# Reading a nanobody interface, mutant by mutant

The target is a bacterial antibiotic biosynthesis monooxygenase: MYGLIGRITTAPGKRDELIAILTPGGTMAGCISYVVAKATDDADAIYVTEVWESSEAHRASLALPQVKDAISRGRLLIAKFETIAATEPVGGIGI

The starting binder is a 119-residue nanobody: QLQLVETGGGLVKPGGSLRLSCVVSGFNVKNRLMAWVRQAPGKELEWVSSIMESWGLEYYEDSVKGRFTISTDNAKNTLYLQMSSLKPEDTAVYYCARLVLQNDEVDYWGQGTQVTVSS

Backbone model:
């Protein structure tokens, strides 16, 4: 399994709009978990926690039309993107 | 400290190849929108190519498509531009740059490396 923990800071007042772009519903092949959460200490920040079957499955998702569309619209709202960690998930509840 | 250090420029004959390197410190190259920008003598800055590897973004200016390849080596935190089928009009100073995601403006520049294509 392949895990990603990212933090995104939006332009002021754009957090809810970015969340709507990132949470359209549906499933992605090889995606085990995809959680978008509001940061409690910054009104313009979110965390995205992802678990994938493999790093290859995550890479392949970037070629999906719905993912490309979300990235092209979402990048206009993003002031900063940080990778907090890449991980090797070993288990847990909900996965 | 943020640093962008370009190497690999030089003199090459038309039809030749060069690989430019940009060693990055202070941030992860794969997680930022990175670009090559060039300036020919007496001309305005021209965007050449951009990449954000972590998001699968890769773009090329039309005149370099099929001849130039942008890439990253994440272990070395290095941005590359592989240039082939070089033409005299590719003669320029090539800059490594970091772009602002929202508007493609440059927020950090390297010092540049000279590429000269001449017979």

Numbering runs sequentially along each chain, not by an antibody scheme. The site joins a helical stretch of the target, including I71, R75 and L76, through I78 to a strand carrying F81, E82 and T83. The binder's CDR1 loop meets the strand, CDR2 lays W55 against target I71, R75, I78 and F81, and CDR3 pairs D104 with target R75 in a salt bridge.

All structures and binding changes here are computed, with no measurement to confirm them. Each mutant is built on and compared with the reference, the best design so far.

## 1. L33T

Up, down, or flat: binding after L33T?

Prediction: Far down. In CDR1, L33 only grazes target R75, yet with threonine the binder cannot be placed reliably. So light a contact hardly explains this; leucine may support the binder's own loops.

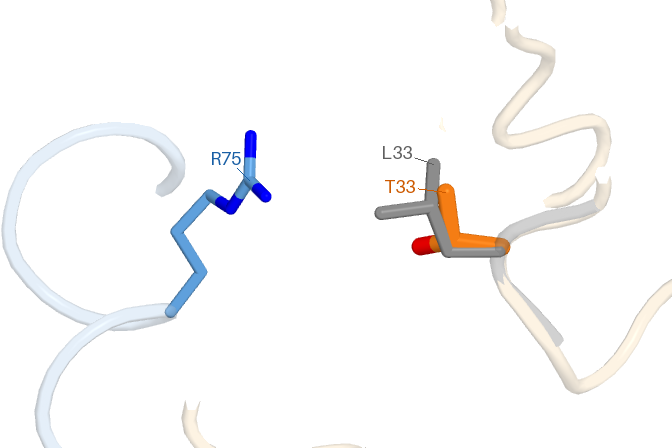
L33T on the earlier pose near target R75, with the old side chain gray, the new one orange and target residues blue. These views use one predicted model apiece and draw its polar contacts as dashes; the text goes by what most predictions agree on, which may be fewer bonds.

## 2. M52W

Is there any binding benefit from M52W?

Prediction: None, it is a large liability. M52 in CDR2 rests against target F81, whereas the mutant has no convincing docked position. A flexible methionine probably fits where a bulky, rigid ring cannot.

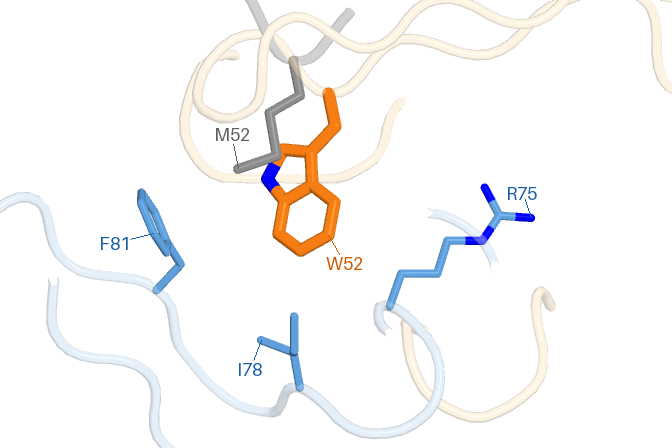
M52W with target R75, I78 and F81.

## 3. Y59R

True or false: Y59R weakens binding.

Prediction: False, binding strengthens, and Y59R enters the reference. Y59 in CDR2 brushes target R75, while the arginine holds no lasting contact. The contacts do not explain the gain.

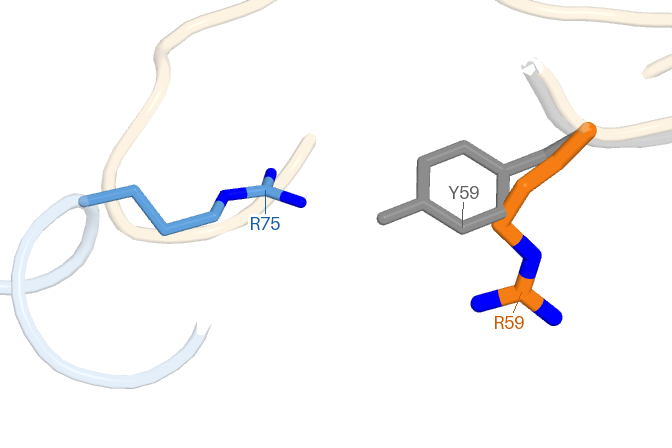
Y59R with target R75.

## 4. S54G and L101R

Do S54G and L101R leave binding better or worse?

Prediction: Far worse. S54 in CDR2 lies against target F81, and L101 in CDR3 touches target I78 and makes a backbone hydrogen bond to R75. The mutant's placement is uncertain. Glycine may loosen its loop, or arginine may repel target R75, but the effects cannot be separated.

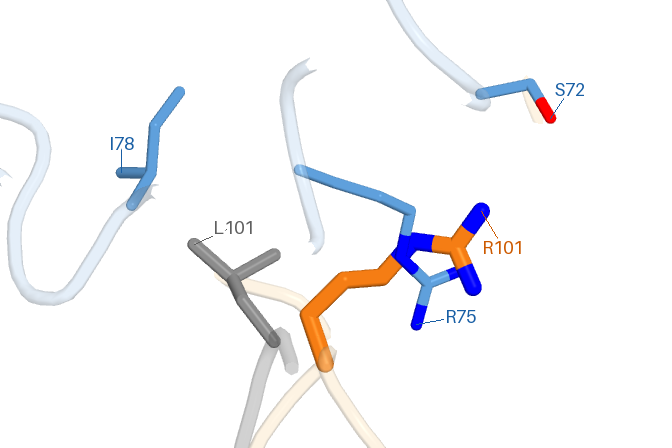
L101R on the earlier pose, with target S72, R75 and I78.

## 5. L57E and Q102R

How do L57E and Q102R affect complex formation?

Prediction: It is disfavored. In CDR2, glutamate gives up leucine's hydrophobic contact with target I71 and only skims R75. In CDR3, arginine keeps glutamine's contact with target I78 but loses L76. Binder N31 also leaves target F81. Lost hydrophobic packing is a plausible cause, though neither mutation is isolated.

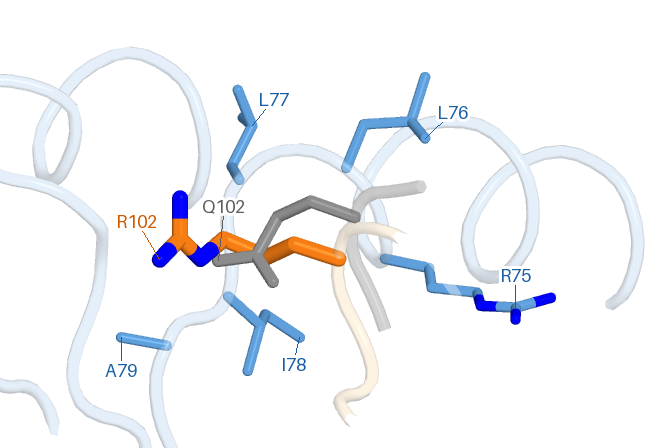
Q102R with target R75 through A79.

## 6. Q102E

Is Q102E worse at binding than the reference?

Prediction: Yes, much worse. Q102 sits against target L76 and I78, and glutamate yields no trustworthy complex. The two side chains are similar in size, which suggests that negative charge is costly beside this hydrophobic patch.

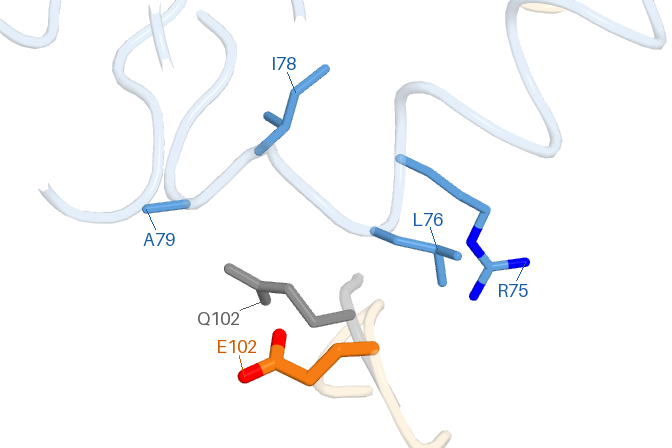
Q102E on the earlier pose, with target R75, L76, I78 and A79.

## 7. K30G

Does binding go up, go down or stay flat after K30G?

Prediction: Flat, so the reference keeps lysine. K30 in CDR1 scarcely reaches target T83, and glycine makes no steady contact, so there seems little to lose.

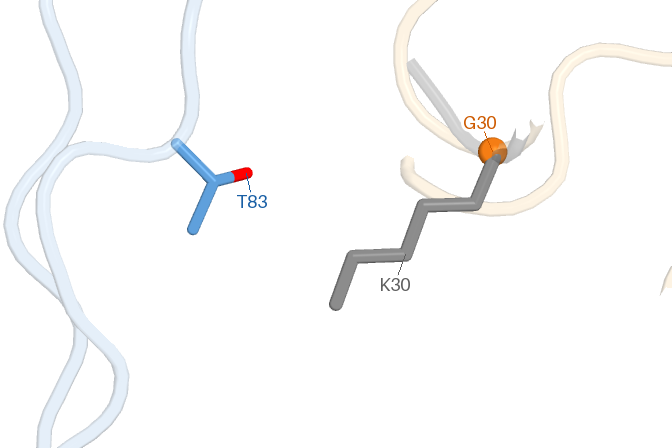
K30G with target T83.

## 8. N31D and Q102R

Do N31D and Q102R bring any binding benefit?

Prediction: Yes, a large one, and both are carried forward. In CDR1, D31 retains asparagine's contact with target F81 and hydrogen bond to T83, adding packing against target E82 and T83 and a hydrogen bond to the T83 backbone. Binder K30 now bonds to target T83 too, while R102 keeps target L76 but loses I78. Aspartate, a good hydrogen-bond acceptor, plausibly secures the strand, although the gain belongs to the pair.

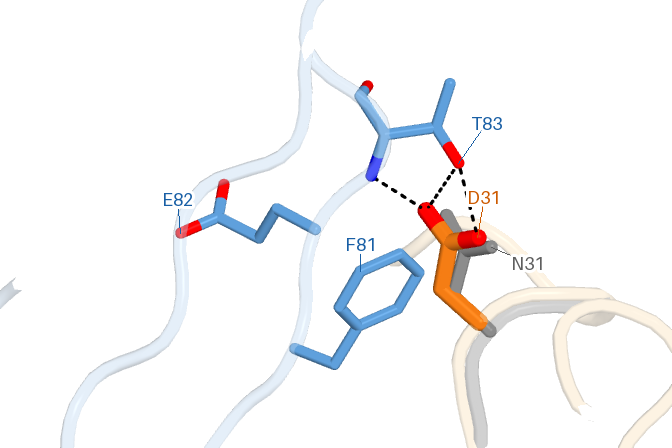
N31D with target F81, E82 and T83.

## 9. R102F

True or false: R102F makes a weaker binder.

Prediction: True, far weaker. R102 leans on target L76, but phenylalanine leaves the binding arrangement unresolved. Despite the hydrophobic neighbor, this position may need a side chain whose tip can face water.

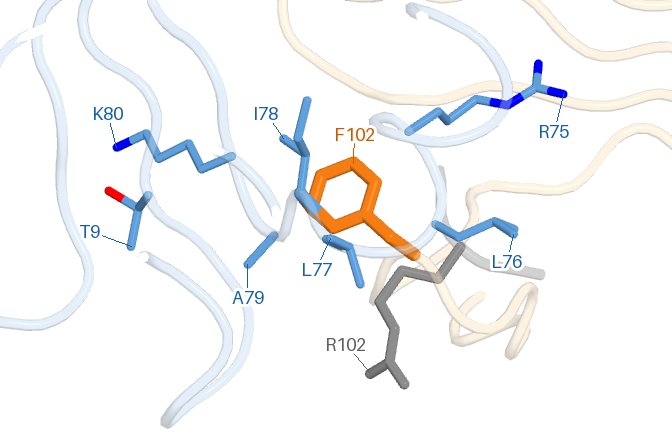
R102F with target T9 and R75 through K80.

## 10. R32N

Does R32N leave binding better or worse?

Prediction: Better, and R32N joins the reference. R32 in CDR1 lightly touches target K80 and F81; asparagine has no persistent contact. Removing a positive charge near the target's lysine may relieve repulsion.

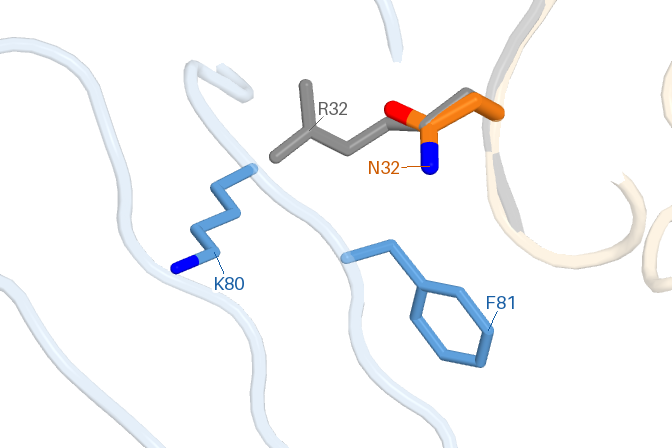
R32N with target K80 and F81.

## 11. V106I

What does V106I do to complex formation?

Prediction: It is essentially unaffected, and valine stays. Neither side chain at this CDR3 position steadily engages the target, consistent with a neutral swap.

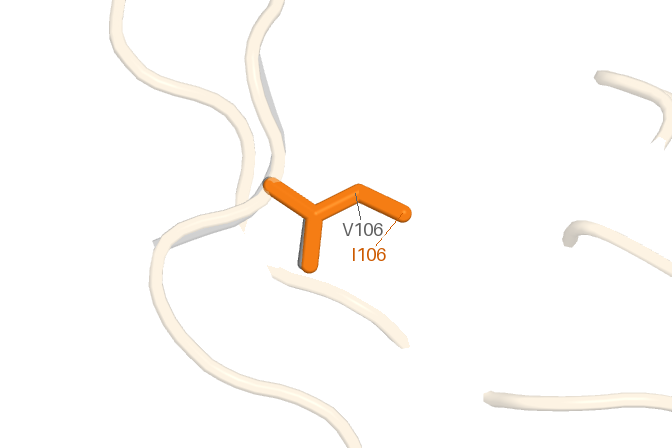
V106I, with no target residue close enough to draw.

## 12. R59Y

Is the R59Y mutant worse at binding than the reference?

Prediction: Yes, far worse. Binder R59 now sits near target R75, so removing a like charge might seem helpful. Yet restoring tyrosine leaves no dependable docking. This agrees with mutant 3, and the contacts again offer no reason.

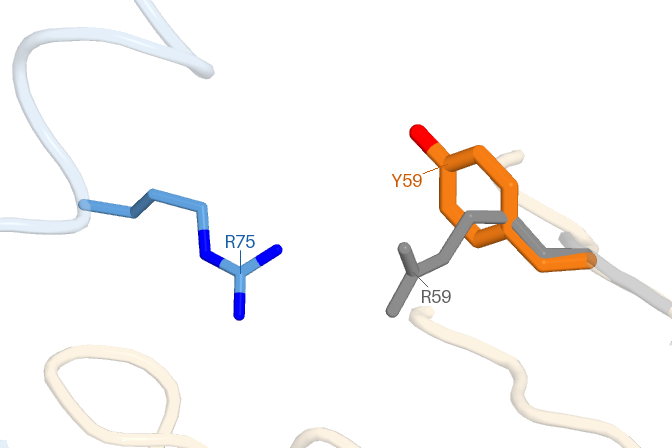
R59Y on the earlier pose, with target R75.

## 13. G56S and L101T

Up, down, or flat: binding after G56S and L101T?

Prediction: Sharply down. The binder shifts, and neither new residue holds the target. Gone are the faint touch of CDR2's G56 on target L62, the grip of L101 on target R75 and I78, and a contact that the reference's R102 makes with target I78. Either mutation could distort its loop.

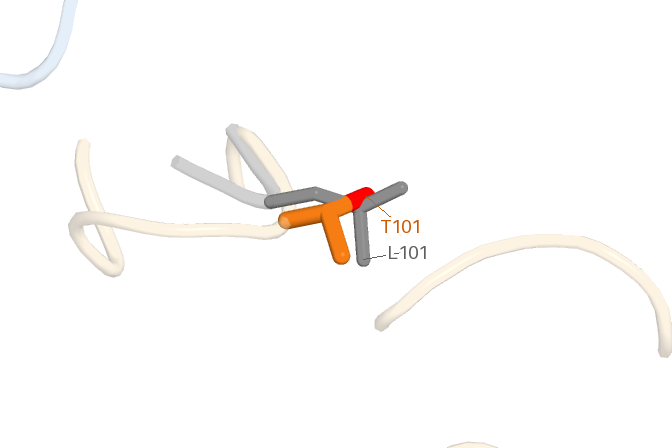
L101T with the old binder laid onto the new pose and no target residue close enough to draw.

## 14. K30G and R59Y

Is there any binding benefit from K30G with R59Y?

Prediction: None, the pair is a severe liability. Glycine removes the lysine that now hydrogen-bonds to target T83, tyrosine replaces the arginine near target R75, and the complex becomes uncertain. R59Y alone does similar harm, so K30G need not contribute.

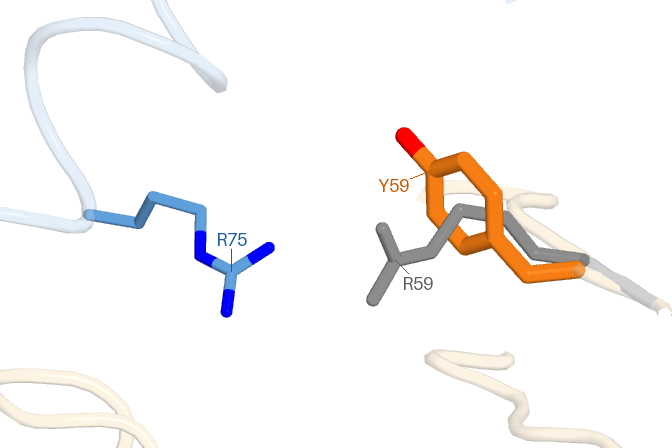
R59Y overlaid on the earlier pose beside target R75.

## 15. M52P and V100T

True or false: M52P with V100T weakens binding.

Prediction: True, greatly, and no reliable binding mode emerges. M52 presses against target F81, while V100 in CDR3 has no steady contact. Proline, which shortens the side chain and constrains the backbone, is the likelier cause but is not tested alone.

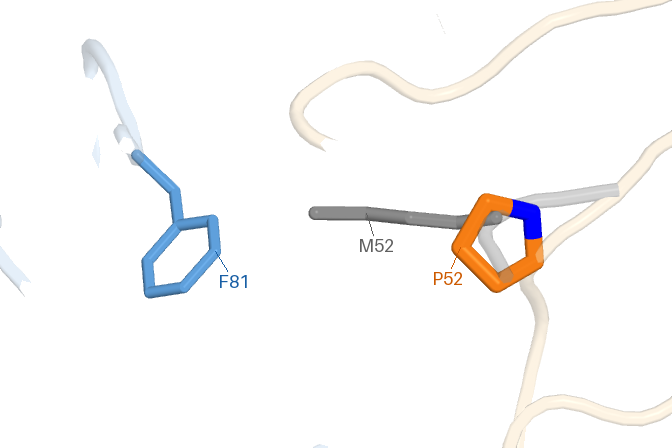
M52P on the earlier pose, with target F81.

## 16. V100L

Is binding better or worse with V100L?

Prediction: Neither, it looks about equal, and valine remains. Unlike valine, leucine just reaches target R75, while binder R102 slips off target I78. Both changes may be minor, or they may cancel.

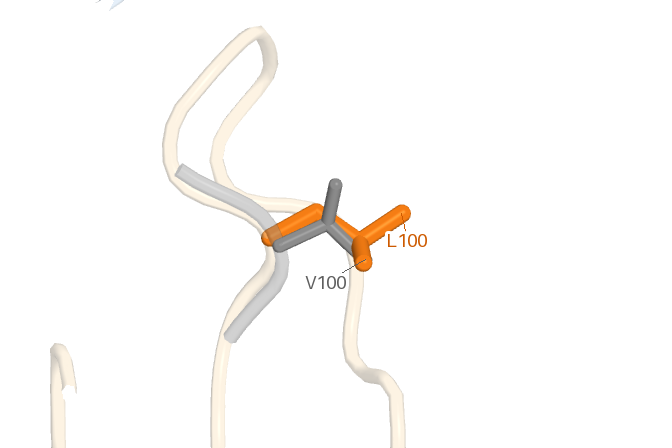
V100L, with no target residue drawn.

## 17. R102S

How does R102S affect complex formation?

Prediction: It hardly changes, so arginine stays. R102 contacts target L76 and I78 in the reference, and serine keeps only L76. Neither length nor positive charge appears essential here.

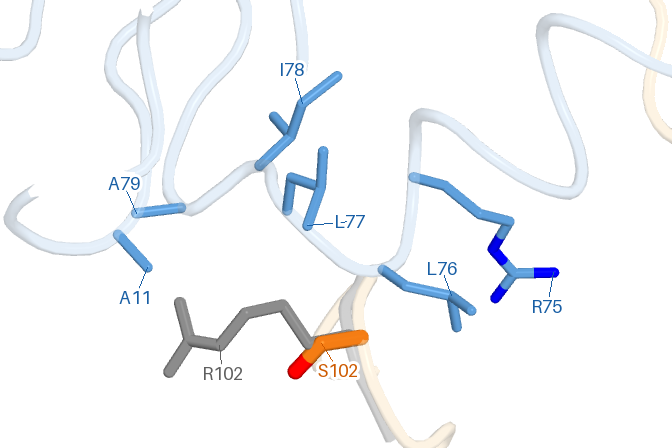
R102S with target A11 and R75 through A79.

## 18. D31M and L101I

Is the mutant with D31M and L101I worse at binding?

Prediction: Yes, much worse. Methionine loses aspartate's hydrogen bonds and merely brushes target F81 and T83. I101 keeps the backbone hydrogen bond to target R75 but packs against R75 instead of I78, and binder S54 leaves target F81. The lost hydrogen bonds are a likely cause, though isoleucine may contribute.

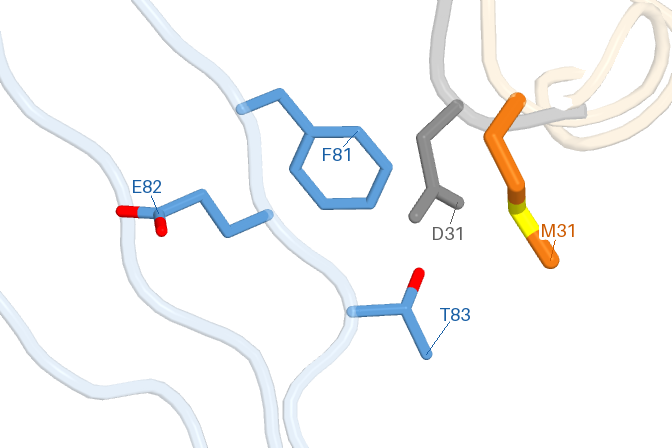
D31M with target F81, E82 and T83.

## 19. D31F

Up, down, or flat: binding after D31F?

Prediction: Far down. Of aspartate's contacts with target F81, E82 and T83, phenylalanine keeps only packing on T83, without hydrogen bonds. Binder S54 also loses target F81, and W55 loses target R75. This suggests that polar anchoring in CDR1 helps seat CDR2.

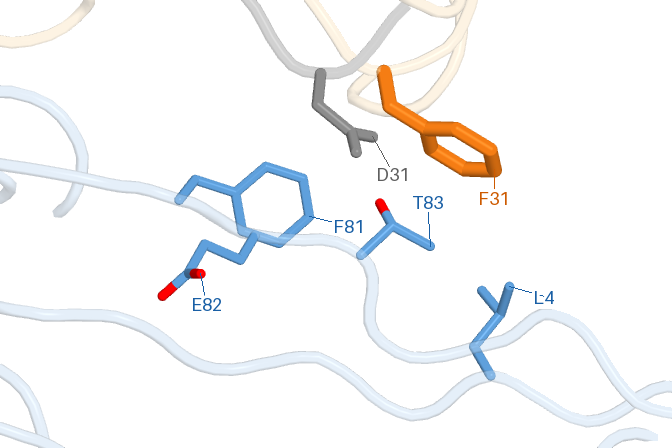
D31F with target L4, F81, E82 and T83.

## What this target wants

The best design carries N31D, R32N, Y59R and Q102R and is predicted to bind far better than the start: QLQLVETGGGLVKPGGSLRLSCVVSGFNVKDNLMAWVRQAPGKELEWVSSIMESWGLERYEDSVKGRFTISTDNAKNTLYLQMSSLKPEDTAVYYCARLVLRNDEVDYWGQGTQVTVSS

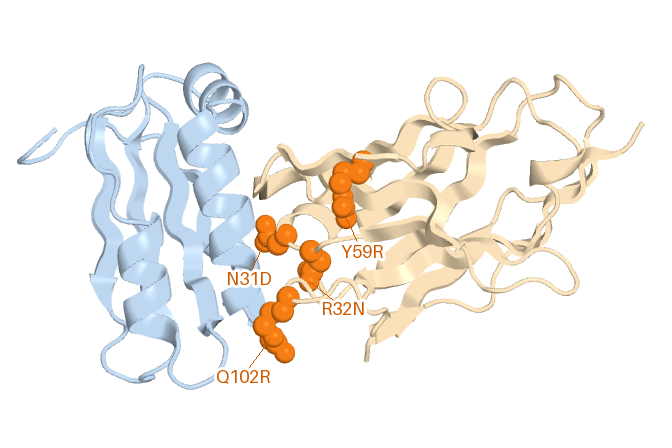
The final complex, with the target pale blue, the binder pale orange and side chains that differ from the start as orange spheres.

The predictions favor a short hydrogen-bond acceptor at binder position 31, where aspartate joins K30 in holding target T83. They favor flexible methionine at 52, beside S54, against target F81. Binder W55 and L57 cover the hydrophobic surface around target I71, L101 meets target R75 and I78, and D104 pairs with target R75, although none of these four is mutated alone.

At binder position 102, polar arginine or serine suits the contact with target L76, while glutamate and phenylalanine fare badly. Away from the main contacts, the predictions prefer leucine to threonine at 33, asparagine to arginine at 32, and arginine to tyrosine at 59. They argue against bulk at 52, hydrophobic replacements at 31, and assuming that a residue with little target contact is free to change.